Biochemist: What surface does the binder cover on this ABC transporter substrate-binding protein from Paenibacillus? Here are the sequences.

Target: MADYEKEAAEAREKIKQAIGNETVMFLRLSDKEVRYYSKRNYEVLYDDLGLQPPDSIPDPSDSMKVISLEVLPSINPDHIFFLTEDSAVSSEIQNSQLWKNLKAVKNNHVYMLDYGLWFQGPGGPIGQSKIIEETLKISSLIFAK

Starting minibinder: SEELEERIEERRRIIRKLYSAIAEIKEMIPNAPGSSALLLIVMRFMLAKMASGNEKELEELEKKQ

Folding the sequences together gives this model.
Amino acid sequence: MADYEKEAAEAREKIKQAIGNETVMFLRLSDKEVRYYSKRNYEVLYDDLGLQPPDSIPDPSDSMKVISLEVLPSINPDHIFFLTEDSAVSSEIQNSQLWKNLKAVKNNHVYMLDYGLWFQGPGGPIGQSKIIEETLKISSLIFAK
Amino acid sequence: SEELEERIEERRRIIRKLYSAIAEIKEMIPNAPGSSALLLIVMRFMLAKMASGNEKELEELEKKQ
């Protein structure tokens, strides 16, 4: 990699141009729980790319904190990366009026990523080949619409 | 050994695939509509982290030759 720090600095600037000071939250839905992970689990995203976490909830002192769905409206982030595992539980929450009234949901700023594939995948070349294929598919769909 | 050589080539192959995908996404970012740039940039940098990890693993495997 010729210069990761230069690449990250350029990406920081592009993110600032695209979303300004808007906040970004990473949520995992598992076992009917909403899990909010501390930013040290996503250092590349928060520290290197300069994404801003929500102000209204402190960073978890442990690796993550379980929060109730009813807390989300008081946090109300501008962007949500939604790390999915269980489609039935995810569908039930996404159909709720509470979810639908979130700012990120109303503005279509919810980005769905498979948690198992992206964050707990096998870690070897086979799993990484699947991540590459999924990434290129998602990217091409952005421009097909 | 034959097994070691296969692991080395496998790492080289995935590294090439990762850099190819990173380059494709990087060219898409200037034209991304609205906040879609955020998603593309995040995915690109996750792939870059995977590439860095594979390069470290490849270096360790090559030392065993």

Structural biologist: A largely hydrophobic one. Target helices contribute Y4 to I19, L49, W118, and a stretch from P125 to F143, while strands contribute H79, F81 and Y111. The binder covers it with two helices and their connecting loop. All structures and binding outcomes here are computed, not measured.

Biochemist: What does L40E+N54Q do to the starting design?

Structural biologist: Predicted affinity holds steady. In the binder's second helix, L40 lies against target S139, I142 and F143, whereas glutamate only grazes target K14. Position 54 trades a hydrogen bond to target Q128 for contact with P122. Neither original contact appears essential, and the start remains the baseline.

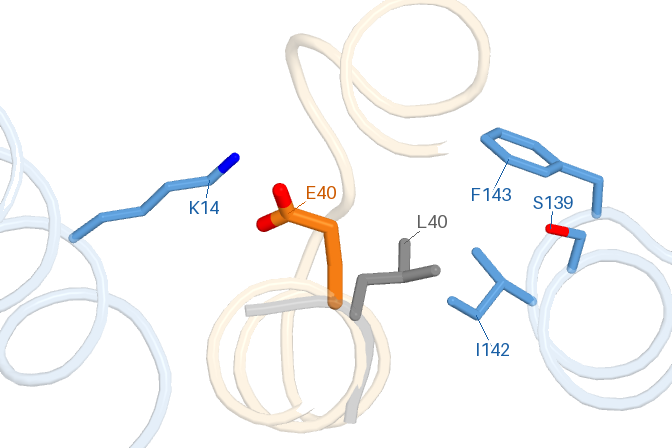
L40E near target K14, S139, I142 and F143, with the old side chain gray, the new one orange and target residues blue. In every panel, a dashed line is a polar contact in that particular model; some don't hold up in repeat predictions, and the text doesn't count them.

Biochemist: And S35V, in the loop?

Structural biologist: The modelled interaction is essentially unchanged. Serine hydrogen-bonds to target H109 and Y111. Valine has no hydroxyl, but touches H109 and I19, so nonpolar contact may make up for the lost bonds. S35 stays.

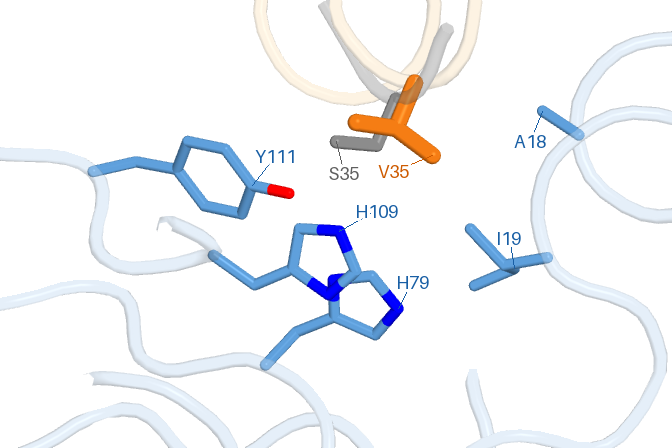
S35V with target A18, I19, H79, H109 and Y111.

Biochemist: What about K26L, in the first helix?

Structural biologist: It is computed to be neutral and is not kept. The lysine's salt bridge to target E7 goes, and leucine finds no lasting partner. Binder R44 also pairs with E7, which may make K26 dispensable.

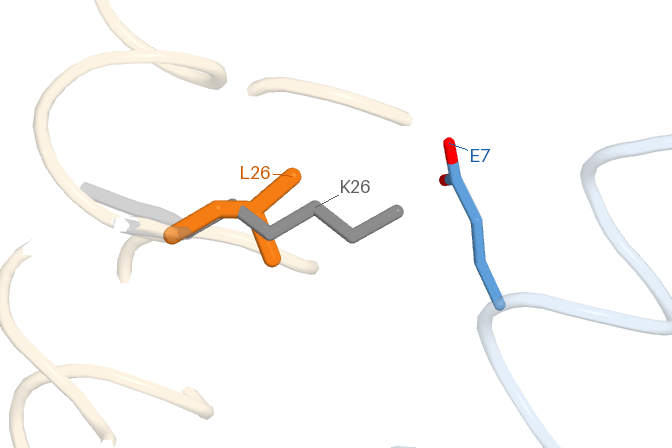
K26L beside target E7.

Biochemist: How does F45L fare?

Structural biologist: It is predicted to strengthen binding. From the second helix, phenylalanine contacts target Y4, E7, A8, A11 and L49. Leucine keeps these and adds V44, while binder A48 and S52 now reach target Y4. A less bulky side chain probably lets the helix settle closer. This design becomes the baseline.

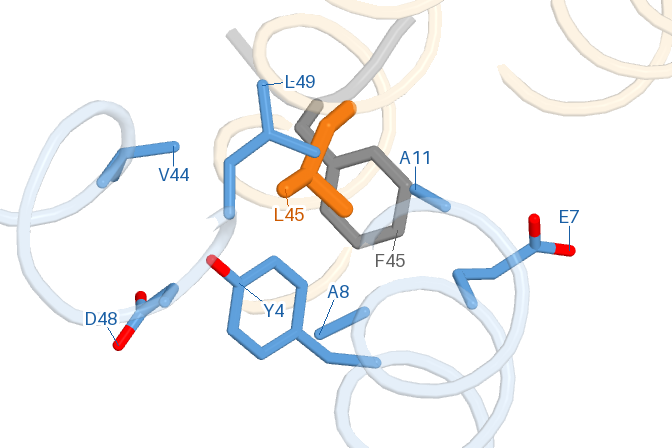
F45L among target Y4, E7, A8, A11, V44, D48 and L49.

Biochemist: What happens with M43L+A48K, both in the second helix?

Structural biologist: The modelled interaction gets weaker. Leucine keeps the methionine's contacts with target W118 and T135 but loses I138. K48 stays against target Y4 and E7 and adds salt bridges to D3 and E7, while binder K26 and R44 lose theirs to target E10. The shorter reach at 43 could matter, but the pair doesn't separate the causes. Both changes are dropped.

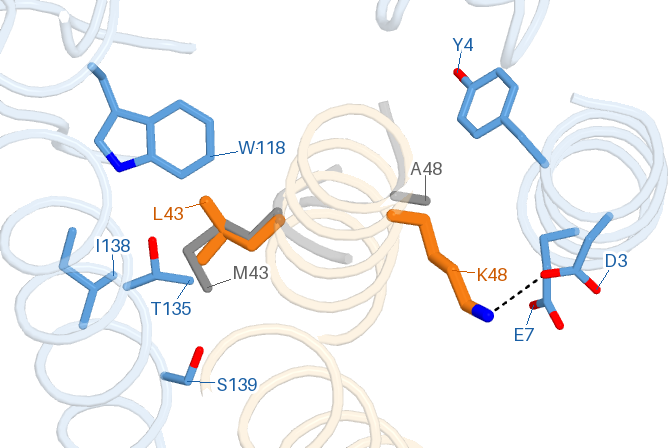
M43L+A48K with target D3, Y4, E7, W118, T135, I138 and S139.

Biochemist: And L38A?

Structural biologist: Predicted affinity falls sharply. Near the start of the second helix, L38 nestles among target I19, H79, F81 and Y111. Alanine only brushes I15, A18 and I19, and binder P33 also loses target I142 and F143. Leucine seems to anchor this end by filling a hydrophobic pocket that a methyl group leaves empty, so L38 stays.

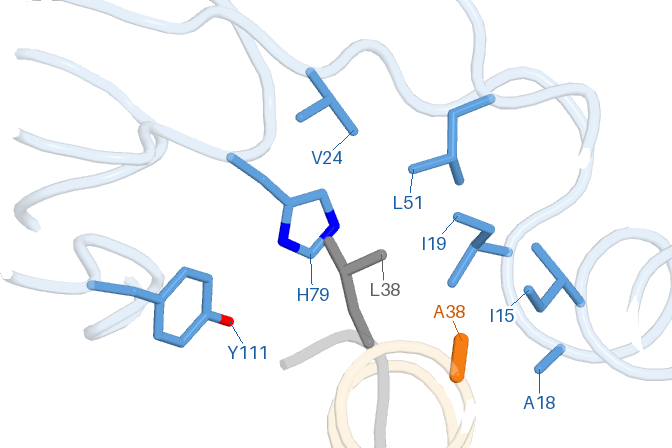
L38A with target I15, A18, I19, V24, L51, H79 and Y111.

Biochemist: What comes of I14T+R44K?

Structural biologist: There is no real shift in predicted binding. In the first helix, I14 rests on target Q128 and S129, while the smaller threonine skims P125, Q128 and I132. R44 forms salt bridges with target E7 and E10, and lysine keeps only the one to E7. These losses appear tolerable, and the baseline stands.

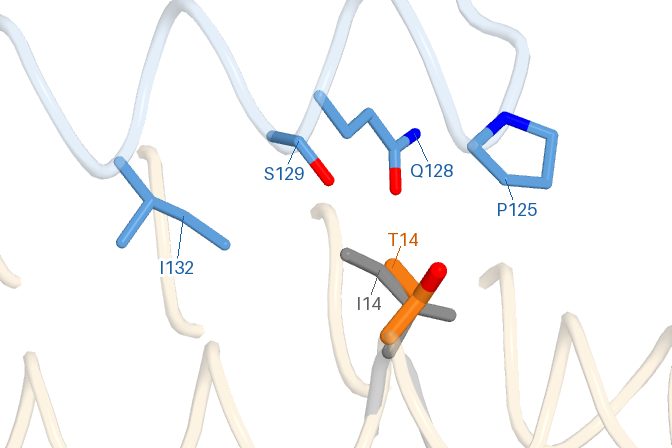
I14T with target P125, Q128, S129 and I132.

Biochemist: How about M46I, in the second helix?

Structural biologist: Predicted affinity stays level. Methionine touches the target's L45, W118 and F119, and the shorter, branched isoleucine keeps all but F119. That contact apparently adds little. The change is not adopted.

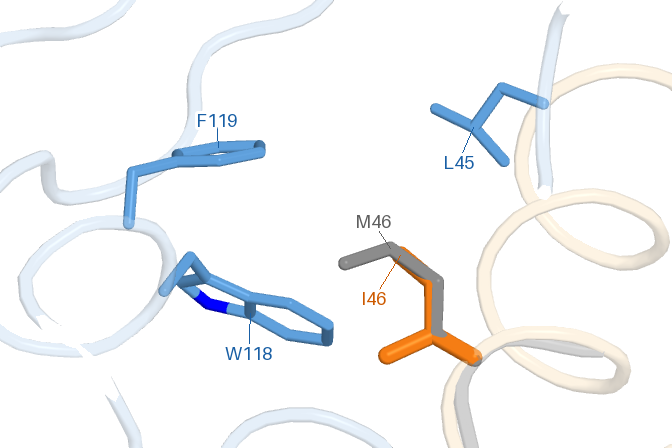
M46I beside target L45, W118 and F119.

Biochemist: What does E10L+L39Q give?

Structural biologist: The modelled interaction gets stronger. Position 10, in the first helix, touches target P125 either way, though leucine may suit that nonpolar ring better. In the second helix, L39 contacts target F81, Y111 and I138. Glutamine keeps Y111, reaches I142 and uses its amide to hydrogen-bond to the backbone of target M112. Binder K17 also gains a hydrogen bond to target S129. Neither change can be credited alone, and both enter the baseline.

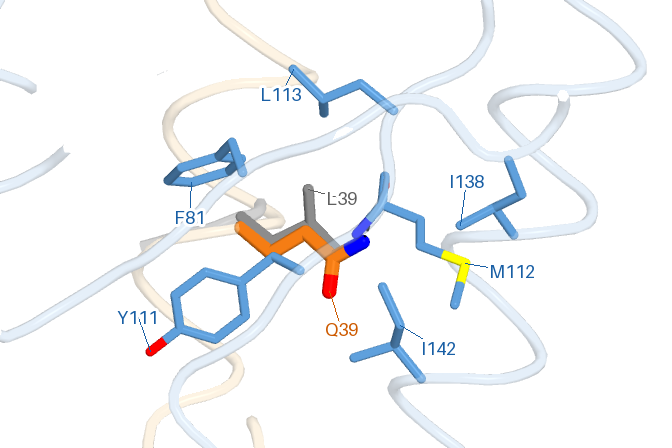
L39Q with target F81, Y111, M112, L113, I138 and I142.

Biochemist: And L10P on that baseline?

Structural biologist: It makes no appreciable difference to predicted binding. Proline touches target P125 just as leucine does, so this contact seems undemanding. Proline usually strains a helix, but no penalty shows here. L10 stays.

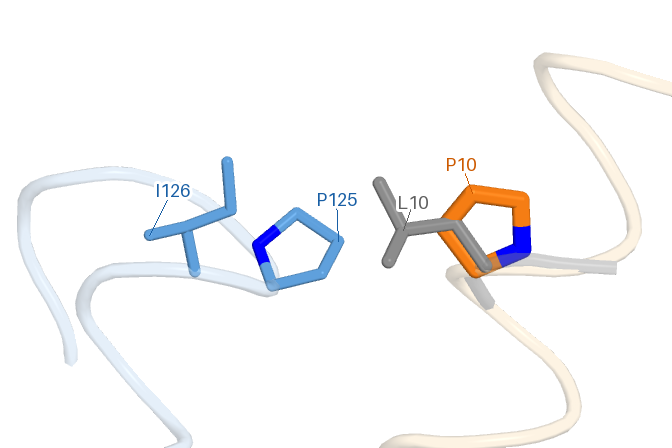
L10P next to target P125 and I126.

Biochemist: What about M46G?

Structural biologist: Predicted affinity rises. Methionine lies against the target's L45, L117 and W118, while glycine makes only faint contact with L117 and W118. However, the backbone of binder V42 gains a hydrogen bond to W118, and binder L45 now reaches target W118 and D48. Removing the side chain probably makes room for these contacts, which the still bulky isoleucine would not do. G46 joins the baseline.

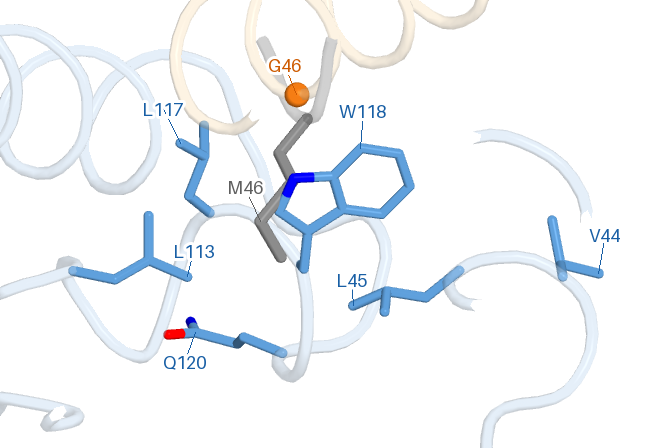
M46G with target V44, L45, L113, L117, W118 and Q120.

Biochemist: How does I25L do, in the first helix?

Structural biologist: The modelled interaction is much as before. Isoleucine leans on target L136, whereas leucine lightly touches T135 and S139, and binder L40 picks up target F143. A precise fit at 25 seems unimportant, and I25 is retained.

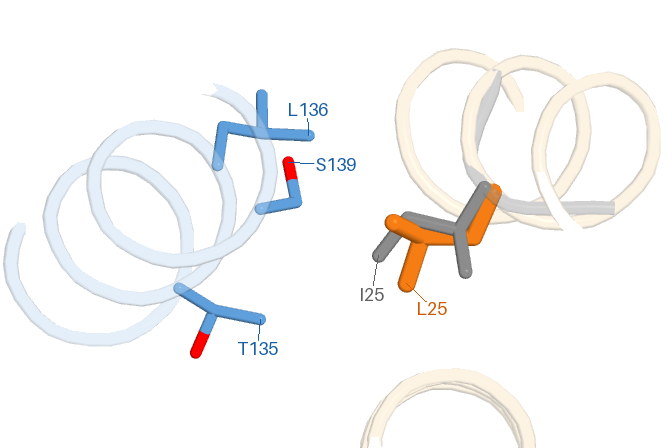
I25L near target T135, L136 and S139.

Biochemist: And L45P?

Structural biologist: It is computed to be neutral. Proline keeps leucine's contacts with target Y4, E7, A8, L49 and W118, exchanging D48 for A11. This fits a site that prefers something nonpolar and smaller than phenylalanine. Proline within a helix remains a folding risk, and the baseline keeps leucine.

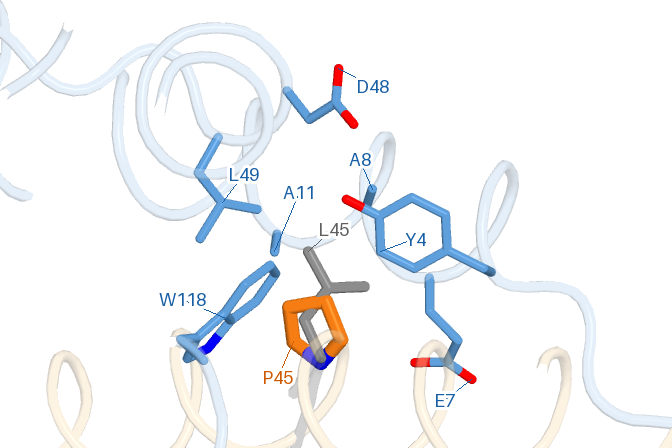
L45P among target Y4, E7, A8, A11, D48, L49 and W118.

Biochemist: What does P33Y do in the loop?

Structural biologist: It is predicted to weaken binding. Proline sits against target I142 and F143, but tyrosine makes no consistent contact, and binder S35 loses its hydrogen bond to target Y111. Proline's rigid ring may hold the loop in a shape that fits the target. P33 stays.

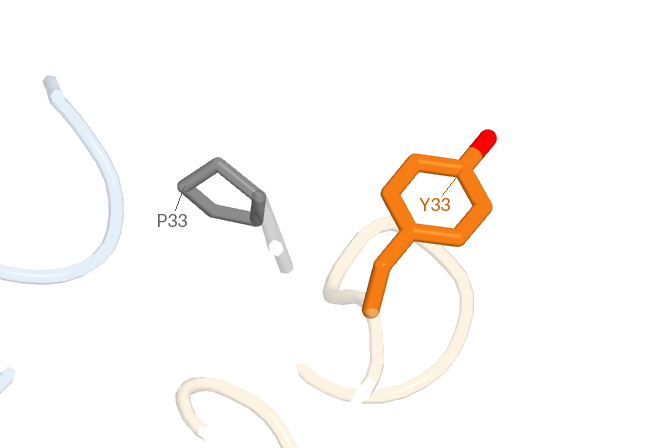
P33Y, with the old binder laid onto the new pose and no target residue close enough to be drawn.

Biochemist: What about Q39R?

Structural biologist: That change is computed to be unfavorable. Arginine still touches target Y111 and I142, but loses the glutamine's contact with F81 and its hydrogen bond to the M112 backbone. Binder S35 also loses its bond to Y111. A long, charged side chain probably fits this largely nonpolar site poorly, so Q39 remains.

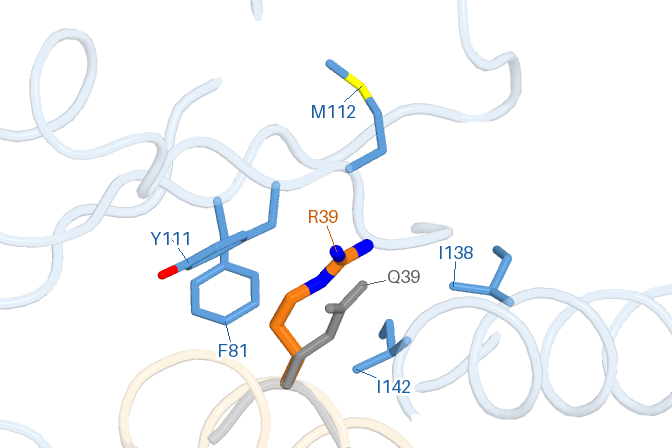
Q39R with target F81, Y111, M112, I138 and I142.

Biochemist: And Q39H?

Structural biologist: Predicted affinity falls. Histidine keeps the bond to the target's M112 backbone and touches Y111, M112 and I142, so that bond alone is not enough. Like arginine, it loses target F81, suggesting that glutamine's shape matters too. Binder K49 also loses its salt bridge to target D48. The baseline is unchanged.

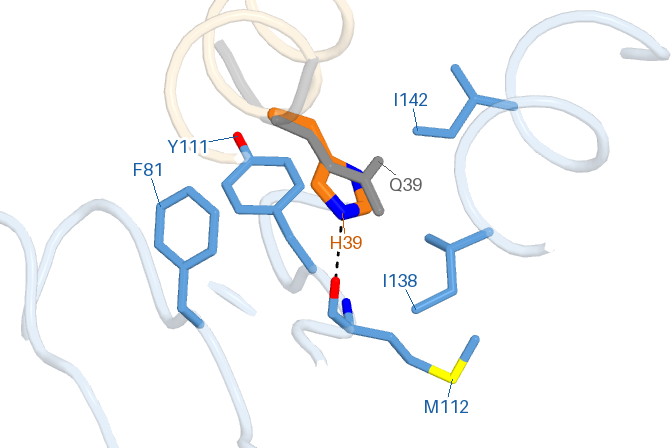
Q39H with target F81, Y111, M112, I138 and I142.

Biochemist: How does I14L fare?

Structural biologist: Predicted binding hardly moves. Leucine keeps target P125, Q128 and S129 but loses I132. Together with the earlier threonine design, this suggests a permissive position. I14 is kept.

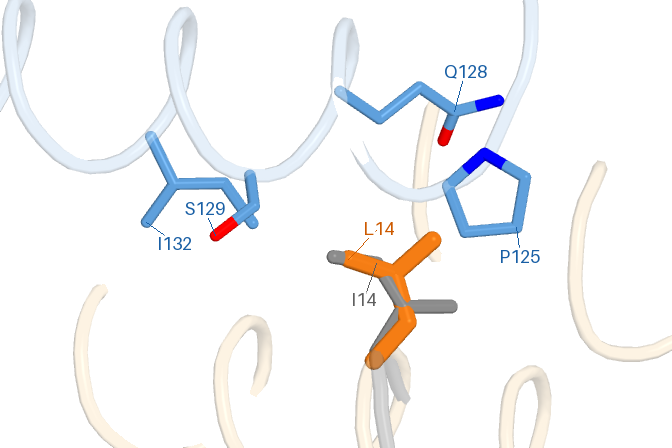
I14L with target P125, Q128, S129 and I132.

Biochemist: What happens with S36A+L38V?

Structural biologist: The modelled interaction gets much weaker. At the start of the second helix, S36 contacts target I142, which alanine scarcely reaches. Valine at 38 keeps target I15 and Y111 but loses I19, H79 and F81. Given L38A, an underfilled pocket is the likely cause, although S36A may contribute. Neither is carried forward.

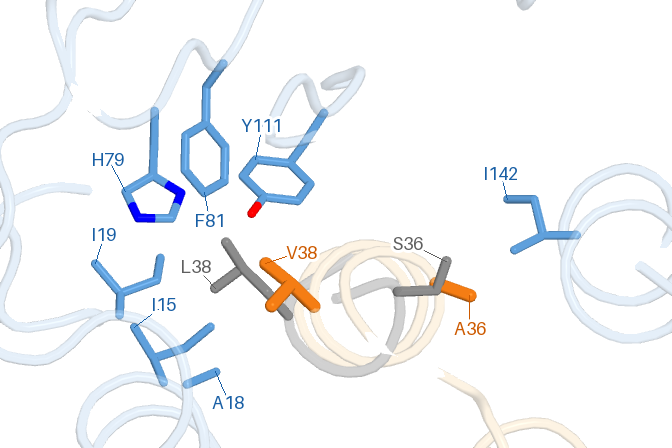
S36A+L38V with target I15, A18, I19, H79, F81, Y111 and I142.

Biochemist: And A48K by itself?

Structural biologist: Predicted affinity is effectively unchanged, so A48 stays. Alanine touches target Y4, and lysine adds contact with E7 and a salt bridge to D3. The cost of taking the charges out of water may offset their attraction. This points toward M43L as the problem in the earlier pair, though the baseline has changed since then.

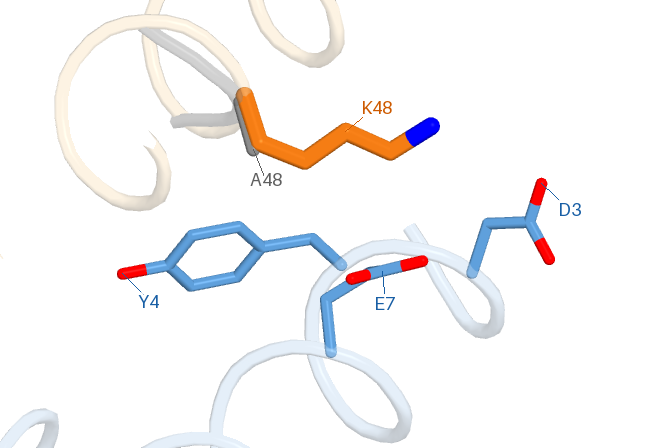
A48K beside target D3, Y4 and E7.

Biochemist: Which design comes out best overall?

Structural biologist: The one carrying E10L+L39Q+F45L+M46G. It is predicted to bind far more strongly than the start, and its interface is modelled with confidence.

Final minibinder: SEELEERIELRRRIIRKLYSAIAEIKEMIPNAPGSSALQLIVMRLGLAKMASGNEKELEELEKKQ

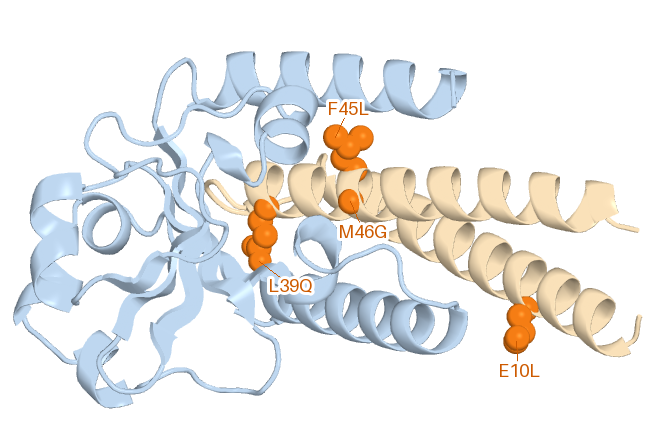
The whole final complex, with the target pale blue, the binder pale orange and side chains that differ from the start as orange spheres.

Biochemist: So what does this target want from a binder?

Structural biologist: The predictions favor a closely fitting second helix. Binder L38 should fill the pocket formed by target I15, I19, H79, F81 and Y111. At 39, glutamine does better than arginine or histidine, touching target F81 while bonding to the M112 backbone. Position 45 favors a modest nonpolar side chain such as leucine, and 46 favors glycine, apparently leaving room for target W118. The loop favors P33 against target I142 and F143. With less certainty, the predictions support keeping M43 and a nonpolar residue at 10.

The first helix tolerates the changes at 14, 25 and 26, and an extra salt bridge from 48 brings no predicted gain. The things to avoid are shortening L38, crowding 45 or 46, and putting tyrosine in place of the loop's proline.